# Mutating a nanobody against hydroxymyristoyl-ACP dehydratase

The starting design was a 124-residue nanobody directed at hydroxymyristoyl-ACP dehydratase from Pseudomonadota. Every structure and binding effect described here was computed, and none was measured.

Target sequence: MLMTRGALTDLIPHAGTMCLLDGVLSWDRNRIRCIARSHRDPDNPLRHAGRLAALCGVEYASQAMAVHGGLTGGGTRPAAGYLASLRDLACRVERLDDLVDDLIIEAENLTGEGSRVIYAFSVTAAGRELLNGRAAVVIDAGIADLGAA

Starting nanobody: QVQLQESGGGLVQPGGSLRLSCAASGRTEIVLVMGWFRQAPGKGREFVASIRVFDGGTDYTDSVKGRFTISRDNAKNTMYLQMNNLKPEDTATYYCARRLLLLGVGPRGLYVHWGQGTQVTVSS

Structure prediction before any mutation:
């Protein structure tokens, strides 16, 4: 475990139960692997009617991408960003809350120029892919103009 | 690109009802949340209601709870806002919007697609 949850709150704006990740297992310039146990937490803010839908795995991936951006940016708190698009999404289960194994979240930067970054991501448990896809993330893009977007 | 079109606005007396619709067309991107915002003259745009696309979870601003109901027709990719017991303070331009993430940073998360707006006027 390279980083624990406490250290993650210095790199992403999500606090308390809104921080879905529990740690970083490994990272380099292009990749990150994170671990999460919060899918089993009944207080997980993404739950609806007691269930954590599998598509909520996109939120886990988005936080892993944000952590990766912070780490590759020299350890400073990353600028606010948003997910601009989501492509090639494959989801192989209906829910995450009934999985006993930890979630492994992987993200790989496929292109990384300027304020727009493309990641491939996956969420797995016990070696099985639960969800994977590609995301475009816009970083530091004038978040104050959200109503104009 | 996605285009959002609101409809169903109009003039109604206090206590009346309207149903707003939001239809999405164009290239369909996956989104996790759809919502309604409103803007009264001289005021900022404020959150009204949202619905989670895949499990139907809803959220409402306090002033509309019990009076407004957000819903979605999965087959038609259409979102609705049923507005009952309307009051003059509900008068505003209503906008539909969509976002990719459930846990946004900042006010009510990042909404990336917006409609053109439909006028609702509640007047005696």
């Amino acid at each position: 475990m390279l980083m624990t949850r406490g250290a993650l709150t210095d790199l992403i704006p999500h606090a308390g139960t809104m921080c879905l990740l529990d740690g970083v297992l490994s990272w380099d310039r292009n990749r990150i692997r994170c671990i999460a146990r919060s899918h089993r937490d009944p207080d997980n803010p993404l739950r609806h009617a007691g269930r954590l839908a599998a598509l909520c795995g996109v939120e886990y991936a988005s936080q892993a991408m944000a952590v990766h951006g912070g780490l590759t940016g020299g350890g400073t708190r990353p600028a606010a960003g948003y997910l601009a698009s989501l492509r090639d999404l494959a989801c192989r289960v209906e829910r995450l809350d009934d999985l006993v194994d930890d979630l492994i979240i992987e993200a790989e930067n496929l292109t990384g120029e300027g304020s727009r970054v493309i990641y491939a991501f996956s969420v797995t448990a016990a070696g099985r892919e639960l969800l994977n896809g590609r995301a475009a993330v816009v970083i530091d893009a004038g978040i104050a103009d959200l109503g104009a977007a | 690109q996605v285009q959002l079109q609101e409809s169903g606005g109009g003039l109604v007396q206090p206590g009346g009802s309207l149903r707003l619709s939001c239809a999405a067309s164009g290239r369909t991107e996956i989104v996790l949340v759809m919502g309604w915002f409103r803007q009264a003259p001289g005021k900022g745009r404020e959150f009204v209601a949202s619905i989670r696309v895949f499990d139907g979870g809803t959220d409402y601003t306090d002033s509309v709870k019990g009076r407004f109901t957000i819903s979605r027709d999965n087959a038609k990719n259409t979102m609705y806002l049923q507005m009952n017991n309307l009051k003059p303070e509900d008068t505003a331009t209503y906008y539909c919007a969509r976002r990719l993430l459930l846990l946004g940073v900042g006010p009510r998360g990042l909404y990336v697609h917006w409609g053109q707006g439909t006028q609702v006027t509640v007047s005696s």

Both chains are numbered sequentially, without an antibody numbering scheme. In CDR3, L100 lay along the target's L83–S85 strand, L101 to L103 gathered around the target's helical E59, and L110 and V112 rested on target Y82. In CDR2, R52, F54 and D55 met the target's stretch from L46 to C56. In CDR1, I30 leaned on target L86 and L89, while E29 formed a salt bridge with target R87. This design was the first lead.

Design 1 combined R52L and L101G. R52 had hydrogen-bonded to the backbone of target L46, and L101 had packed against target E59, S62 and L83. With both in place, the binder was predicted to underperform the current lead badly. No reliable pose emerged, and the loss could not be assigned to either mutation alone.

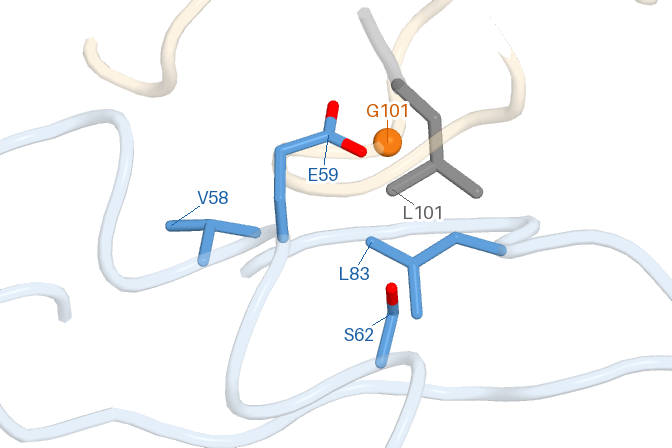
L101G laid onto the earlier pose beside target V58, E59, S62 and L83, with the old side chain gray, the new one orange and target residues blue. In every panel, a dashed line is a polar contact in that particular model; only those that persist from model to model count as bonds in the text.

Design 2 made G104N at a CDR3 glycine with no steady target contact. As a variant of the current lead, it was modelled as about equally effective, and it was not kept. The pose shifted, N104 grazed target P13, H14 and G81, and V105 left target P13, perhaps an even trade.

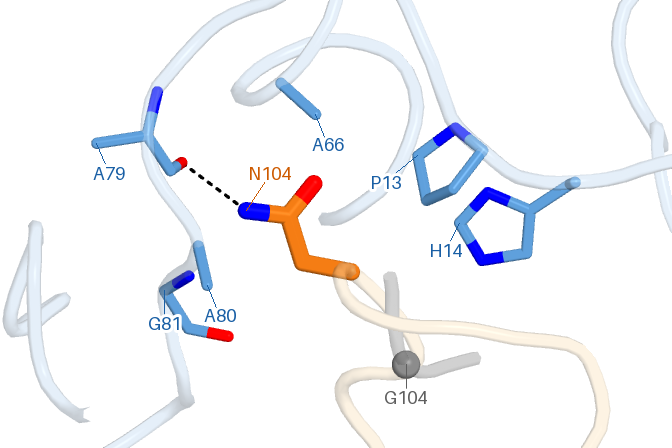
G104N near target P13, H14 and G81, with the old binder laid onto the new pose.

Design 3 made R52K, changing the arginine that bonded to the backbone of target L46. In comparison to the current lead, it showed a large predicted loss of affinity and could not be placed with confidence. Lysine keeps the charge, so the site probably needs arginine's reach or hydrogen-bonding geometry, which leucine also lacks.

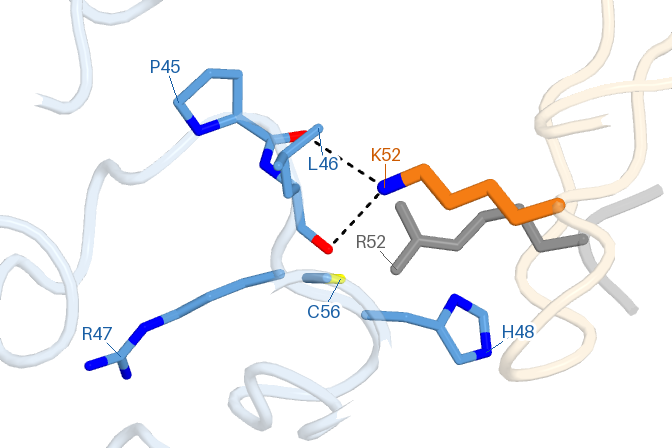
R52K near target P45, L46, R47 and H48.

Design 4 paired D55Y with Y111I. D55 had packed against target H48 and made a backbone hydrogen bond to it, while Y111 in CDR3 had no steady contact. The binder was predicted to fall far short of the current lead. Its pose was uncertain. Tyrosine may have crowded the target's H48 loop, or Y111 may have supported CDR3.

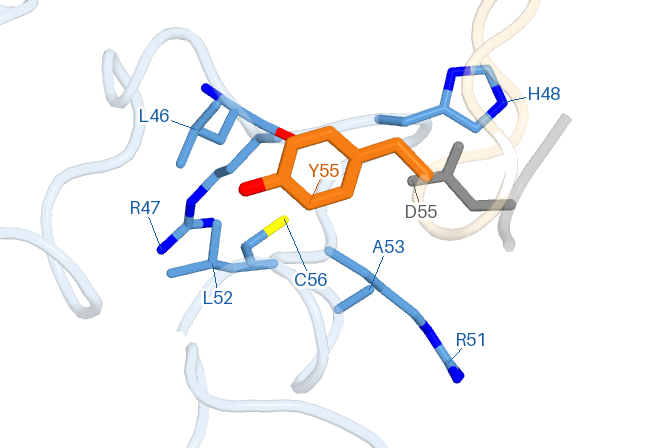
D55Y laid onto the earlier pose beside target R47, H48 and A53.

Design 5 combined L101S and G109E. L101 had lain against target E59, S62 and L83, and G109 had brushed target L146. The variant was predicted to be a stronger binder and became the current lead. S101 only grazed target E59, E109 lightly touched target Y82, L146 and G147, and L32 in CDR1 gained packing on target L86. A small polar residue may sit more comfortably beside a glutamate, although either mutation could have been responsible.

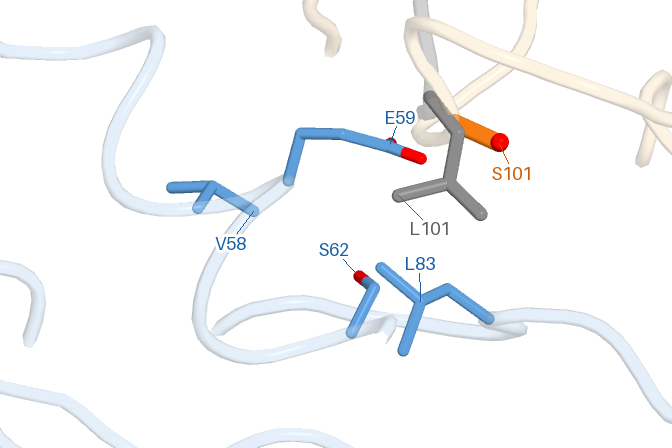
L101S among target V58, E59, S62 and L83.

Design 6 made P107N at a CDR3 proline with no steady target contact. Compared with the current lead, it showed a large computed gain in affinity and was carried forward. N107 had no steady contact either, so contacts do not explain the gain. Proline restricts the backbone, and removing it may have let the loop settle better.

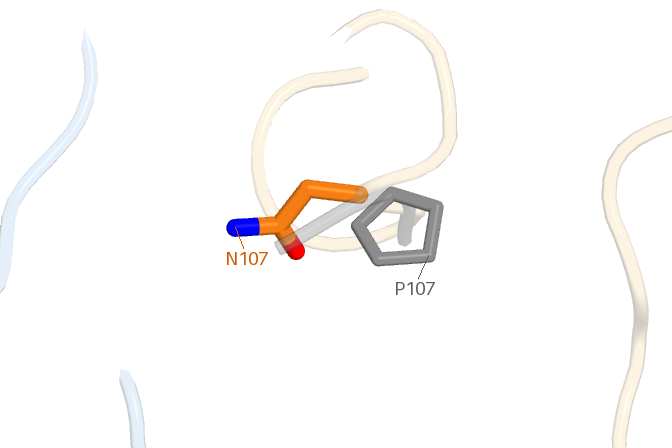
P107N, with no target residue close enough to draw.

Design 7 paired L102A with V112F. L102 had packed against target L46, C56 and E59, with a backbone hydrogen bond to E59, and V112 had rested on target Y82. With these mutations, the binder was predicted to perform far worse than the current lead. A102 kept the bond but lost the packing, and F112 merely skimmed target Y82, L83 and A84. S101 gained a hydrogen bond to target E59, while L32 left target L86. Lost hydrophobic packing at either mutated site is a plausible cause.

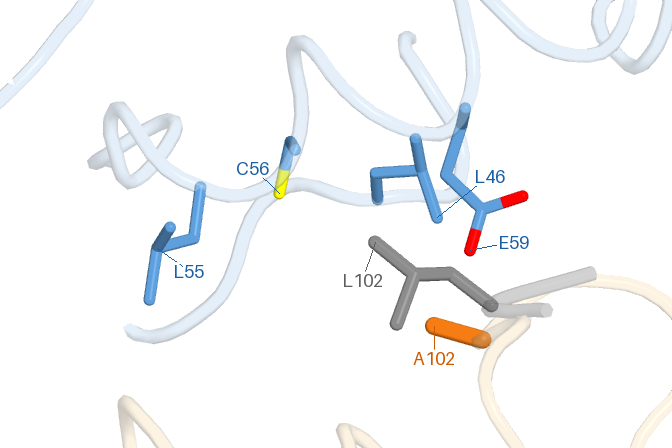
L102A near target L46, L55, C56 and E59.

Design 8 combined S101G and L103Y. S101 had lightly touched target E59 and L83, and L103 had packed against target M18, P45, L46 and E59. The variant was modelled as roughly as effective as the current lead, which stayed. G101 grazed target L83, while Y103 reached target H14 and kept M18 but gave up the rest. Position 101 apparently needed little side chain, which points to R52L as the likelier problem in design 1.

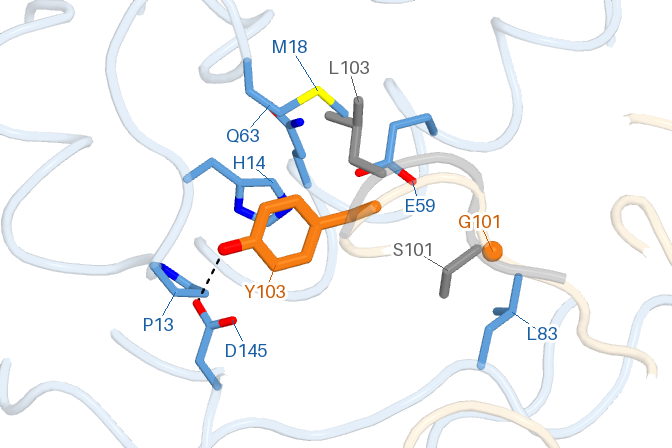
L103Y and S101G near target H14, M18, E59 and L83.

Design 9 paired L103F with L110V. L103 had sat against target M18, P45, L46 and E59, and L110 against target Y82. The binder showed a predicted gain in affinity and became the current lead. F103 kept the leucine's partners and added target H14 and L20, while V110 stayed on Y82. The ring probably filled this largely hydrophobic pocket better, though L103F was not tested alone.

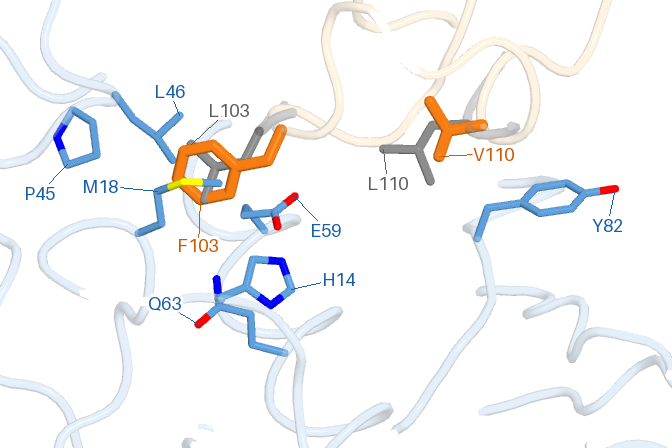
L103F and L110V with target H14, M18, P45, L46, E59 and Y82.

Design 10 combined L102G and F103W. L102 had packed on target L46, C56 and E59, and F103 had filled the pocket beside target M18. With both in place, the binder was predicted to underperform the current lead severely. No dependable pose was found. Glycine removes the leucine's packing and tryptophan may be too bulky, so either could have dislodged the loop.

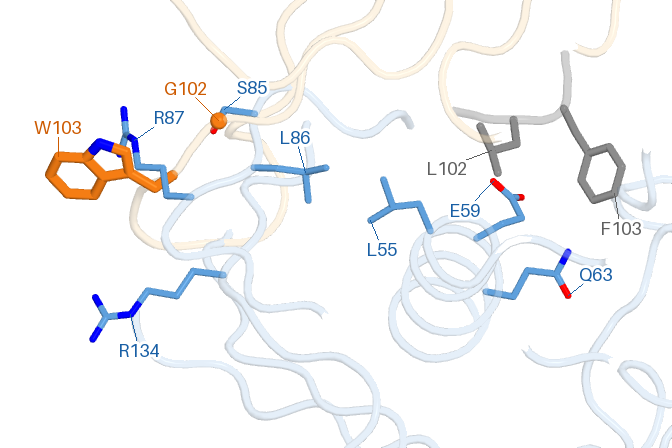
F103W and L102G laid onto the earlier pose near target L55, E59, Q63 and L86.

Design 11 paired L100V with F103Y. L100 had lain along target L83 to L86, and F103 had contacted target H14, M18, L20, P45, L46 and E59. This was predicted to be about as effective a binder as the current lead and was not kept. V100 lost target A84, and Y103 packed on target P13, H14, M18 and L146. L102 lost its hydrogen bond to target E59, while S101 gained one to the backbone of target L83. These exchanges may have balanced out.

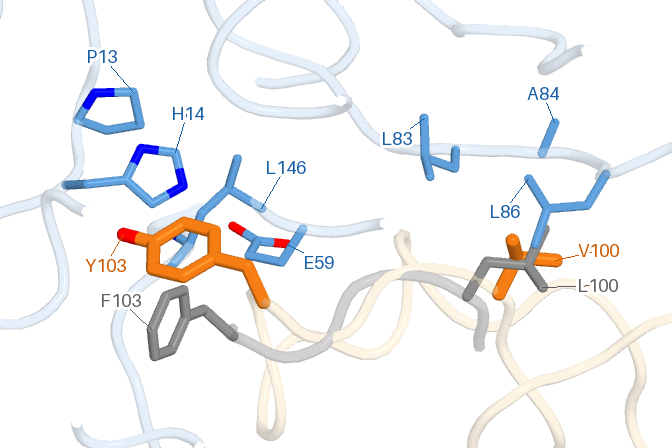
F103Y and L100V near target P13, H14, L83, A84 and L86.

Design 12 combined F103Y, in the pocket beside target M18, with G106R, at a CDR3 glycine lacking steady contact. Relative to the current lead, it showed a large predicted loss of affinity. Y103 retained only target H14 and M18, R106 found no steady partner, and S101 gained packing on target L83. Since Y103 had been tolerated twice, the arginine was the likelier cause.

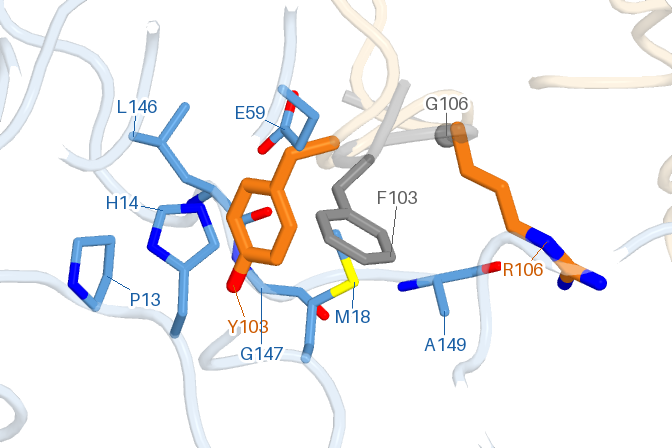
F103Y and G106R near target H14, M18, L146 and A149.

Design 13 tried G104N on the current lead, where G104 again had no steady contact. With it in place, the binder was predicted to underperform the lead. N104 gained no steady contact, so contacts leave the loss unexplained. The mutation had been neutral in design 2, which suggests that the altered loop depended more on this glycine.

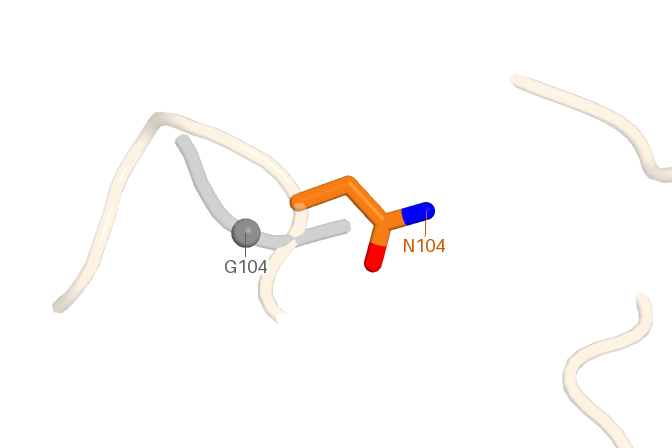
G104N, with no target residue within drawing range.

Design 14 made G106R alone, replacing a glycine with no steady target partner. As a variant of the current lead, it was modelled as a much weaker binder. R106 had no steady partner either. This mutation was enough to account for design 12, possibly because the loop needs a backbone shape that favors glycine.

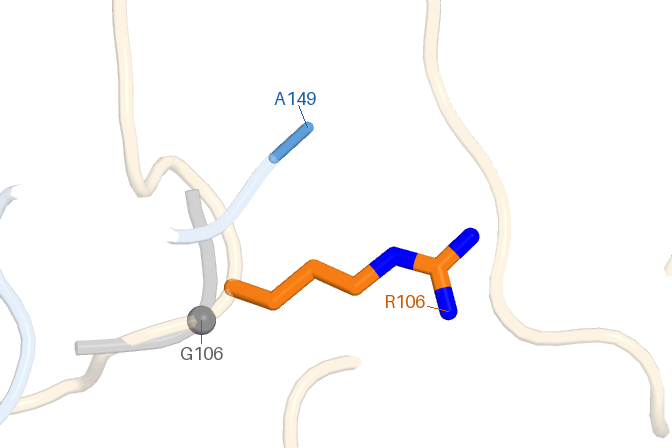
G106R near target A149.

Design 15 paired L100V, along target L83 to L86, with G104N, which had no steady contact to lose. Compared with the current lead, the binder showed a computed loss of affinity. V100 again lost target A84, and N104 brushed target A148 and A149. The result resembled G104N alone, suggesting that valine mattered little.

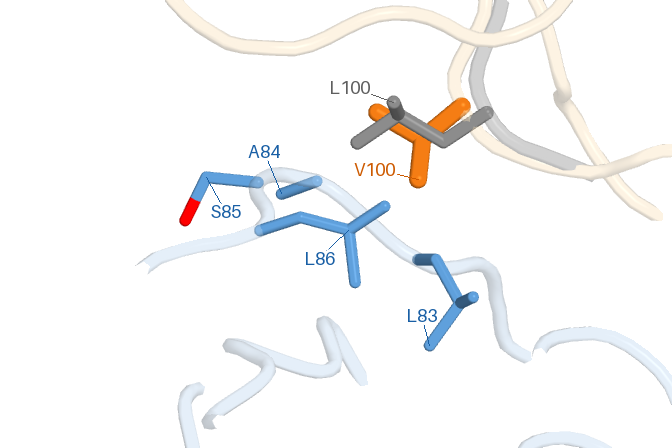
L100V beside target L83, A84, S85 and L86.

Design 16 combined G104N and G106R, changing glycines that had no steady hold on the target. With both in place, the binder was predicted to fall far below the current lead. N104 packed on target A149, R106 remained without a steady partner, and L102 lost its packing on target E59. G106R alone had caused a similar loss, and the new contact evidently did not compensate.

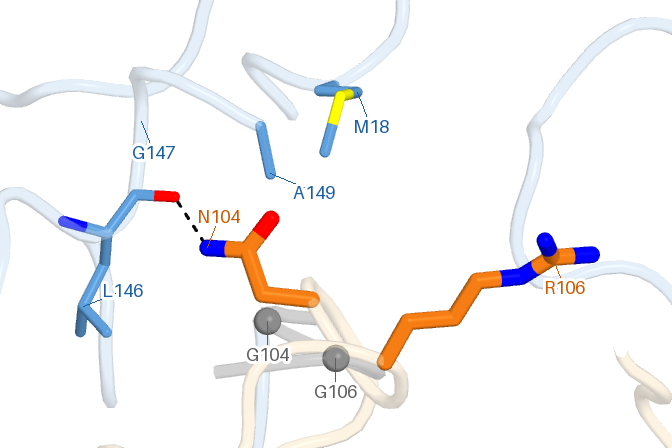
G104N and G106R near target M18, L146, G147 and A149.

The best design overall was design 9, carrying L101S, L103F, P107N, G109E and L110V. It had a confidently modelled interface and was predicted to bind far better than the start.

Final nanobody: QVQLQESGGGLVQPGGSLRLSCAASGRTEIVLVMGWFRQAPGKGREFVASIRVFDGGTDYTDSVKGRFTISRDNAKNTMYLQMNNLKPEDTATYYCARRLSLFGVGNREVYVHWGQGTQVTVSS

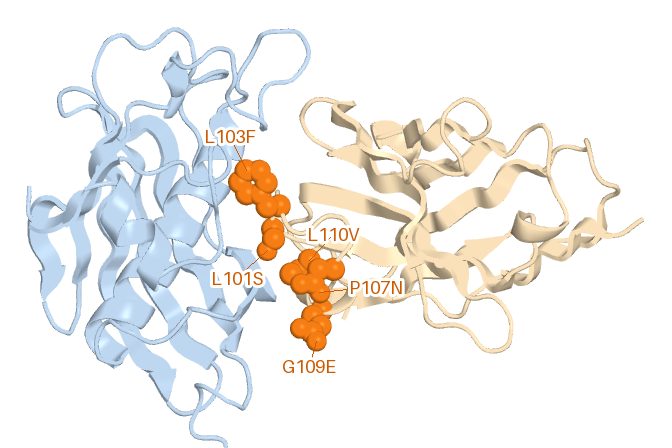
The final complex, with the target pale blue, the binder pale orange and the changed side chains as orange spheres.

For this target, the predictions favor a hydrophobic CDR3 core: leucine at 102 against target L46, C56 and E59, phenylalanine at 103 in the pocket around target M18, and leucine or valine at 100 along the target's L83–L86 strand. Position 101 can be small, and valines at 110 and 112 suit target Y82. The favored design also keeps R52 bonded to the backbone of target L46, D55 at target H48, F54 on target A53, L55 and C56, and I30 and L32 on target L86.

Away from direct contact, the predictions favor asparagine over proline at 107 and glycine at 104 and 106. They argue against replacing R52, even with lysine, and against arginine at 106. Shrinking L102, tryptophan at 103, tyrosine at 55, isoleucine at 111 and phenylalanine at 112 also look risky, though each was tried only alongside another mutation.